Mutational analysis of a minibinder against methyltransferase type 12

The target is methyltransferase type 12 from Paracoccaceae, possibly a single domain of it.

Target sequence: MSKDFFLFLRQTMRSPSGVGAVAPSGRALGRAMASHIDLDNGPVVEIGSGTGAITRQIMAAAIKPEQLSLFEMNPEFCTRLKLKFNGVTVHNKKAQDMSNYWQGELGAVISGLPLLNMPVPVQHEIASSVFCALKPGAPMIQFTYGPKPPLDEQVRDELGLVYTKAERIWFNLPPATVYLFRKS

Starting binder sequence: MSREERIRQELSRRLNIRVAELQTIIERYPDAPDVETKKELRDFYKEMAERLAKGKVKLKVALGLFEKIRIKTGDPVASSIIVDNIDILQ

All structures and changes in binding described here are computed predictions, and none has been checked by experiment.

The first mutant carries K68A and is computed to bind more favorably than the starting sequence. In helix 3 of the binder, K68 lies against target F5, L9 and L173 and forms hydrogen bonds to S25 and the L173 backbone. Alanine keeps only the F5 contact, but binder L65 now reaches target L173 and binder I71 reaches target Y145. Removing a long, charged side chain from these nonpolar surroundings may let the helix settle, outweighing losses that include the salt bridge from binder D87 to target R80. This mutant becomes the parent sequence.

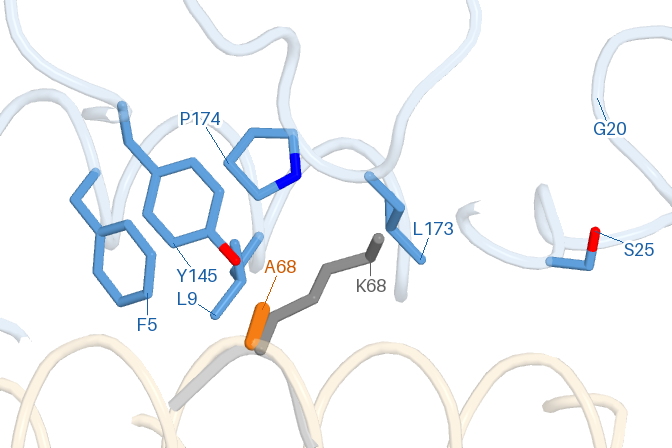
K68A is shown with the old side chain in gray, the new one in orange, and target residues including F5, L9, S25 and L173 in blue. Only one of the repeated predictions is pictured each time, with dashes for its possible hydrogen bonds; some don't hold up in repeat predictions, and the text doesn't count them.

For I82S, predicted affinity is compromised, and the mutation is dropped. Both side chains touch target F77 from helix 4, but a small, polar serine is probably a poorer partner for an aromatic ring than isoleucine.

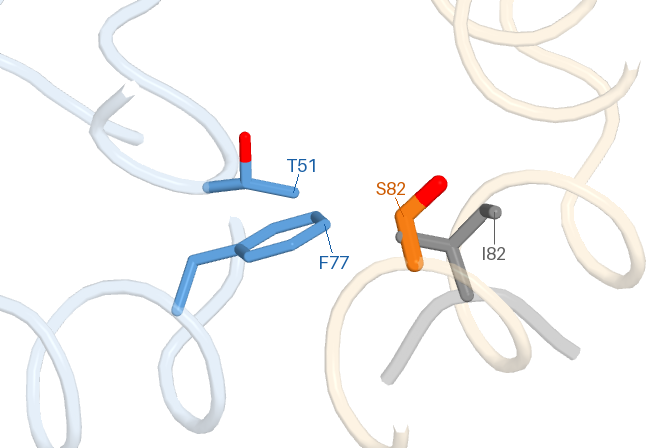
I82S is shown with target T51 and F77.

The next mutation is N85F, and modelled affinity for the target worsens. Neither residue makes a lasting target contact from this helix 4 position, so the contacts do not explain the loss. The parent sequence keeps N85.

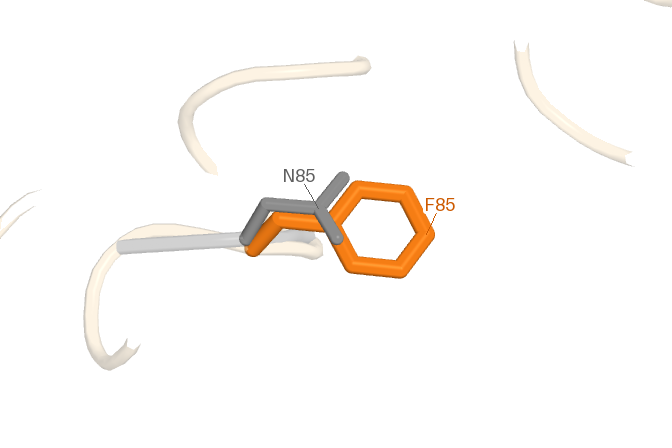
N85F is shown with no target residue near enough to be drawn.

The pair L41E and R70L is flagged for a large predicted loss of affinity and is discarded. Binder position 41, in helix 2, still meets target F6, and position 70, in helix 3, still meets target F77. Target R10 exchanges its salt bridge with binder E40 for one with E47. A carboxylate against the F6 ring is plausibly costly, although its effect cannot be separated from the removal of the arginine.

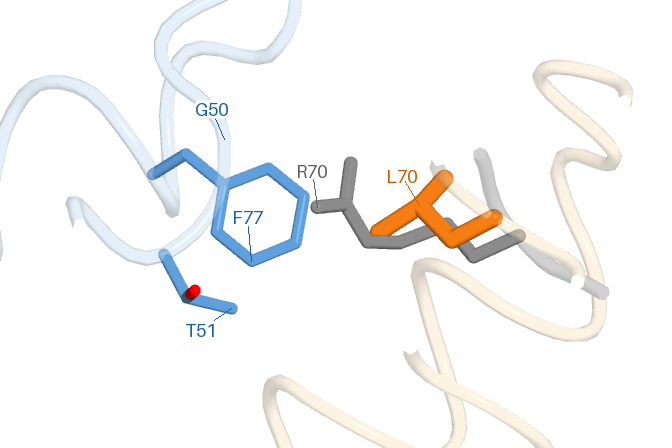
R70L is shown with target G50, T51 and F77.

With K60R and I86A in place, the binder is expected to underperform the parent sequence, which is retained. Binder K60 only grazes target A23, and arginine finds no stable partner. In helix 4, I86 rests on target T51 and R80, whereas alanine scarcely reaches R80. Hydrogen bonds from binder E67 and Q90 to target T51 also disappear, as does that from Q90 to target K84, suggesting that the bulk of I86 helps to seat this region.

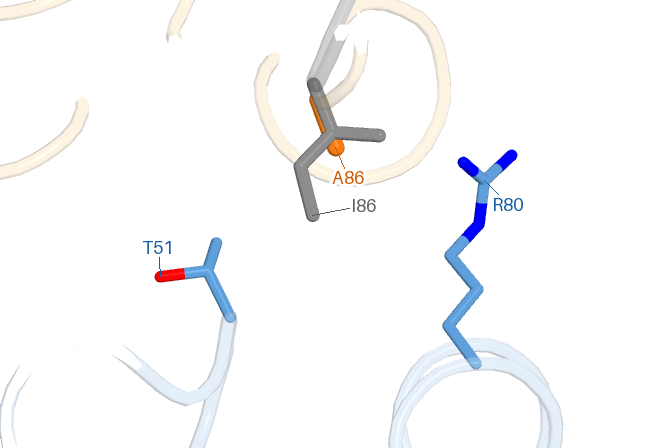
I86A is shown with target T51 and R80.

The binder is next changed by K72R and I86V, and predicted binding is impaired. Arginine preserves the lysine's packing on target F5 and its backbone hydrogen bond to target N117, while valine still touches target T51 and R80. The unchanged contacts offer no explanation, and neither mutation is kept.

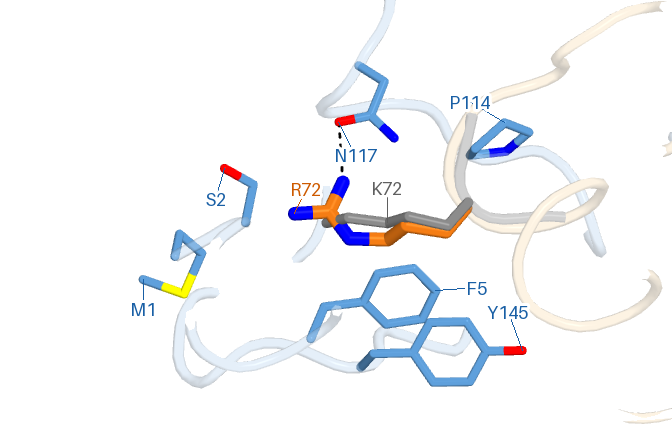
K72R is shown with target residues including F5, N117 and Y145.

Computationally, the mutant carrying I71Q and V83M binds far less favorably than the parent sequence and is set aside. Binder I71 contacts target F143 and Y145, but glutamine retains only F143. Methionine keeps the valine's contacts with target E76 and F77, and packing replaces a backbone hydrogen bond to target R80. Binder E67 and Q90 again lose their hydrogen bonds to target T51. A polar amide among aromatic rings, a longer side chain displacing helix 4, or both could be responsible.

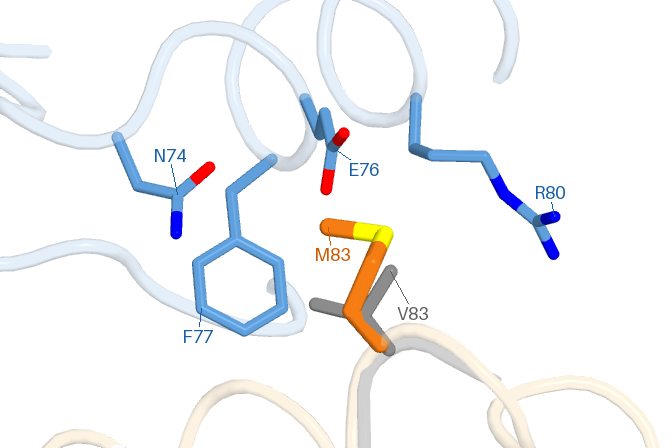
V83M is shown with target N74, E76, F77 and R80.

For I71M with K72A, predicted affinity is improved. Methionine stays on target F143 and gives up Y145. Binder A72 touches target M1 and Y145 as well as F5, on which the lysine already packs, and the backbone hydrogen bond to target N117 passes to binder T73. The gain comes although binder Q90 loses its hydrogen bonds. As at position 68, alanine may fit a nonpolar surface better than lysine, but neither mutation is tested alone. Both enter the parent sequence.

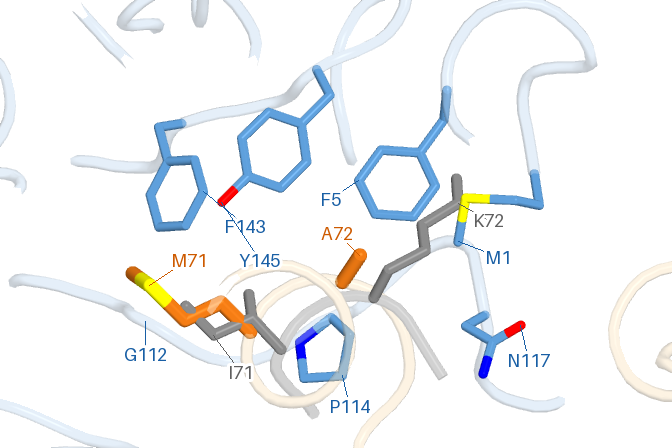
K72A and I71M are shown with target residues including M1, F5, N117, F143 and Y145.

The following mutant combines R70F and A72I, and its computed affinity worsens sharply. Phenylalanine, like arginine, lies against target F77. Isoleucine keeps target F5 and Y145, trades M1 for F143, and takes the N117 backbone bond back from binder T73, while binder I86 loses target T51. A branched residue may sit less well than alanine, or the arginine may supply something a ring cannot. The parent sequence is unchanged.

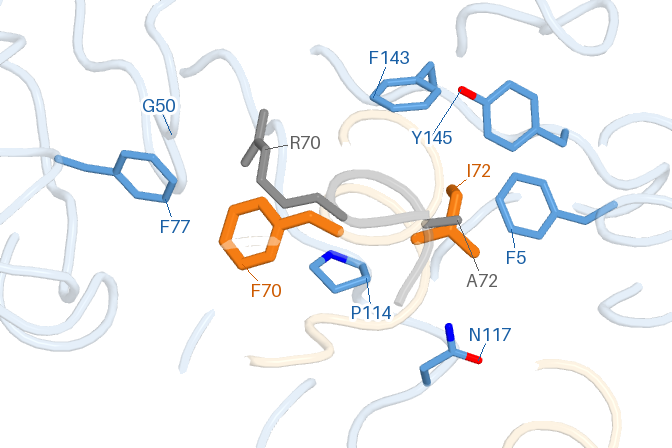
A72I and R70F are shown with target residues including F5, F77, N117, F143 and Y145.

The prediction for E47R with E67A flags a large loss of affinity, and both are rejected. In the parent sequence, binder E47 lies against target M13 and R14 and forms a salt bridge with the latter, while binder E67 hydrogen-bonds to target T51. The mutant cannot be placed reliably on the target, so its contacts are unknown. Repulsion between the new arginine and R14, together with removal of the E67 carboxylate, is a reasonable inference.

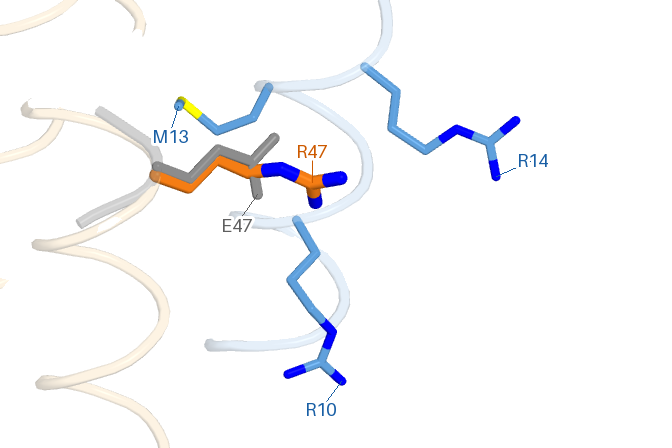
E47R is shown with target R10, M13 and R14.

With E47D and R70Y in place, the binder is predicted to fall far short of the parent sequence, and neither is adopted. Aspartate keeps the salt bridge to target R14 and the M13 contact, but no longer packs against R14. Tyrosine stays on target F77 and adds a hydrogen bond to target E72. These modest changes hardly account for so large a loss, which could reflect the shorter acid or the missing arginine.

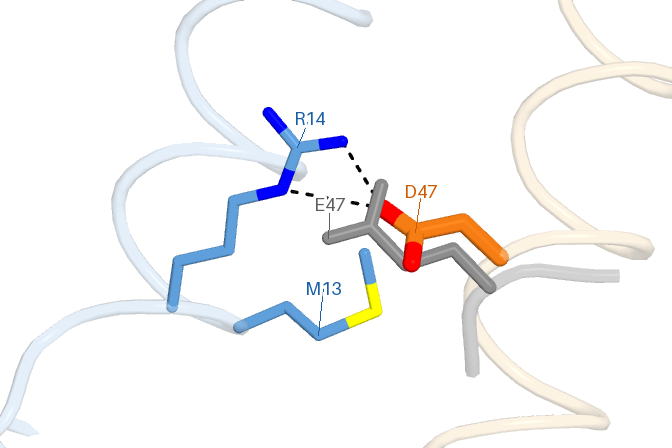
E47D is shown with target M13 and R14.

Changing the binder by K58N and V61Q has no net effect on modelled binding. The loop residue K58 only brushes target S17, and asparagine makes no persistent contact. V61, in helix 3, lightly touches target T12 and V22, whereas glutamine hydrogen-bonds to the T12 backbone. Both positions seem peripheral, and the new bond may merely replace one to water. The parent sequence stands.

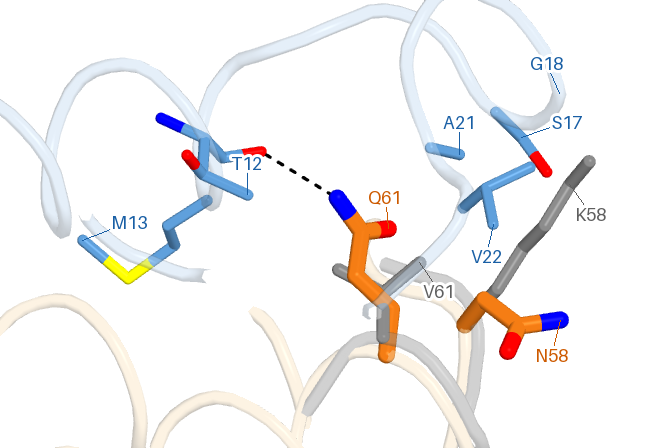
V61Q and K58N are shown with target residues including T12, S17 and V22.

In the calculation, the mutant carrying G64D and E67A binds much less favorably than the parent sequence and is not pursued. Binder G64 skims target L173, and aspartate adds only faint contacts with target G20 and A21. Alanine at position 67 loses the hydrogen bond to target T51, and a new salt bridge from binder R70 to target E72 does not compensate. Both mutants containing E67A fare badly, which suggests that the glutamate matters, although an unpaired charge at position 64 may also contribute.

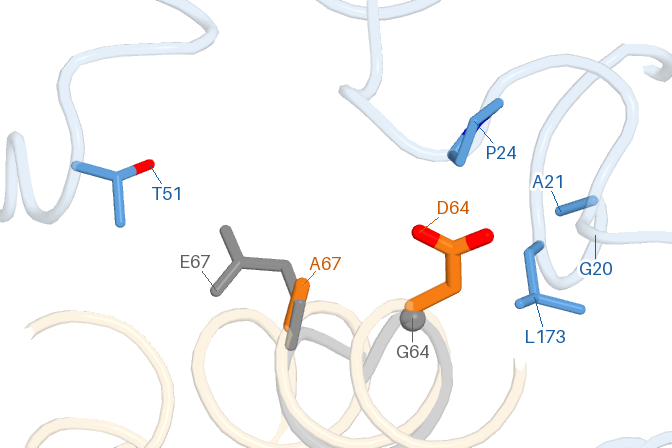
G64D and E67A are shown with target G20, A21, P24, T51 and L173.

For R70S alone, predicted affinity is severely compromised, so the arginine stays. Serine loses the contact with target F77, and helix 4 rearranges its packing, with binder I82 leaving F77 and binder I86 leaving target T51. This mutant isolates the importance of R70. Leucine, phenylalanine and tyrosine all preserve the F77 contact yet appear in mutants that fare far worse, so the reach and charge of arginine may both count, though each of those carries a second mutation.

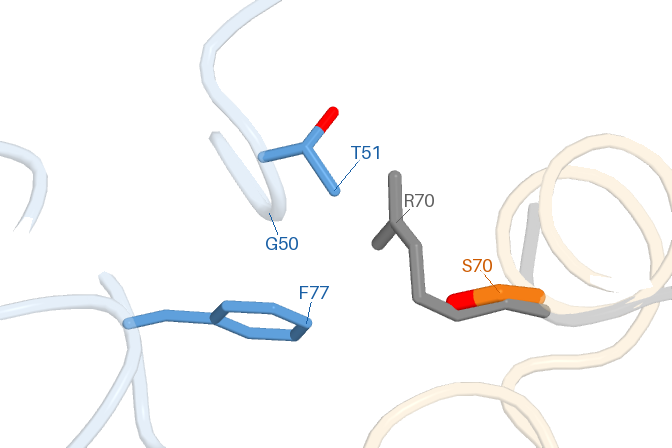
R70S is shown with target G50, T51 and F77.

The next mutant combines R51T and S79E, and its computed affinity improves greatly. Binder R51, in helix 2, lies against target M13 and R14, and threonine keeps only M13, removing a positive charge from beside another. In helix 4, S79 hardly reaches target N74 and F77, whereas glutamate packs against both and hydrogen-bonds to N74. Binder E40 also gains a backbone hydrogen bond to target R10, and binder Q90 regains its bond to the target T51 backbone. Relief of repulsion and the longer reach of glutamate may both help, but their shares are unresolved. Both mutations are kept.

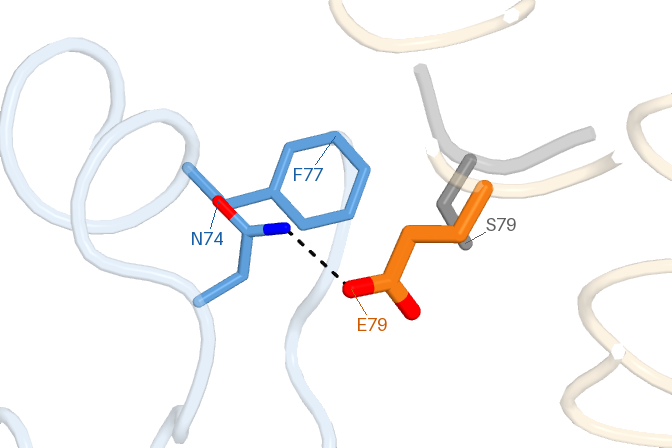
S79E is shown with target N74 and F77.

The best design overall therefore carries R51T, K68A, I71M, K72A and S79E. It is predicted to bind far better than the starting sequence, and its interface is modelled with confidence.

Final binder sequence: MSREERIRQELSRRLNIRVAELQTIIERYPDAPDVETKKELRDFYKEMAETLAKGKVKLKVALGLFEAIRMATGDPVAESIIVDNIDILQ

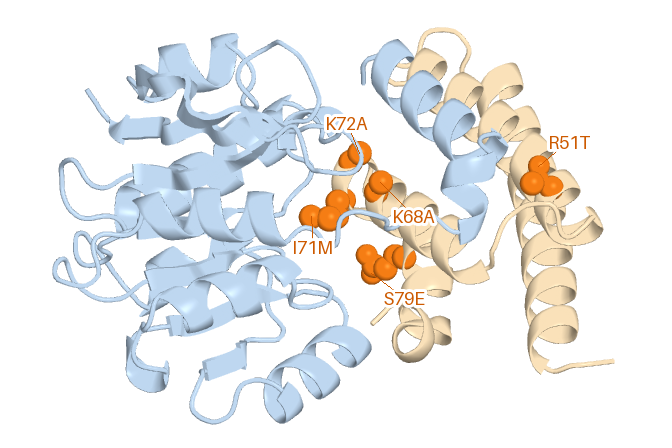
The final complex is shown with the target in pale blue, the binder in pale orange, and side chains that differ from the start as orange spheres.

The predictions favor a binder that covers target F5, F6, L9 and M13 with hydrophobic side chains, here L41, F44, M48, L65 and I69, and pairs its own E40 and E47 with target R10 and R14. A neutral threonine at binder position 51 appears to suit this basic neighborhood. Along helix 3 they favor alanine at 68, alanine at 72 together with methionine at 71, glutamate at 67 for target T51, and arginine at 70 against target F77. Helix 4 does best with nonpolar I82, V83 and I86 around that same ring and a glutamate at 79 reaching target N74.

They disfavor lysine at binder position 68 and serine at 70 or 82. On the weaker evidence of paired mutations, they also disfavor a positive charge near target R14, an acid at binder position 41 or 64, a polar residue at 71, a bulky one at 72, and a shortened side chain at 86.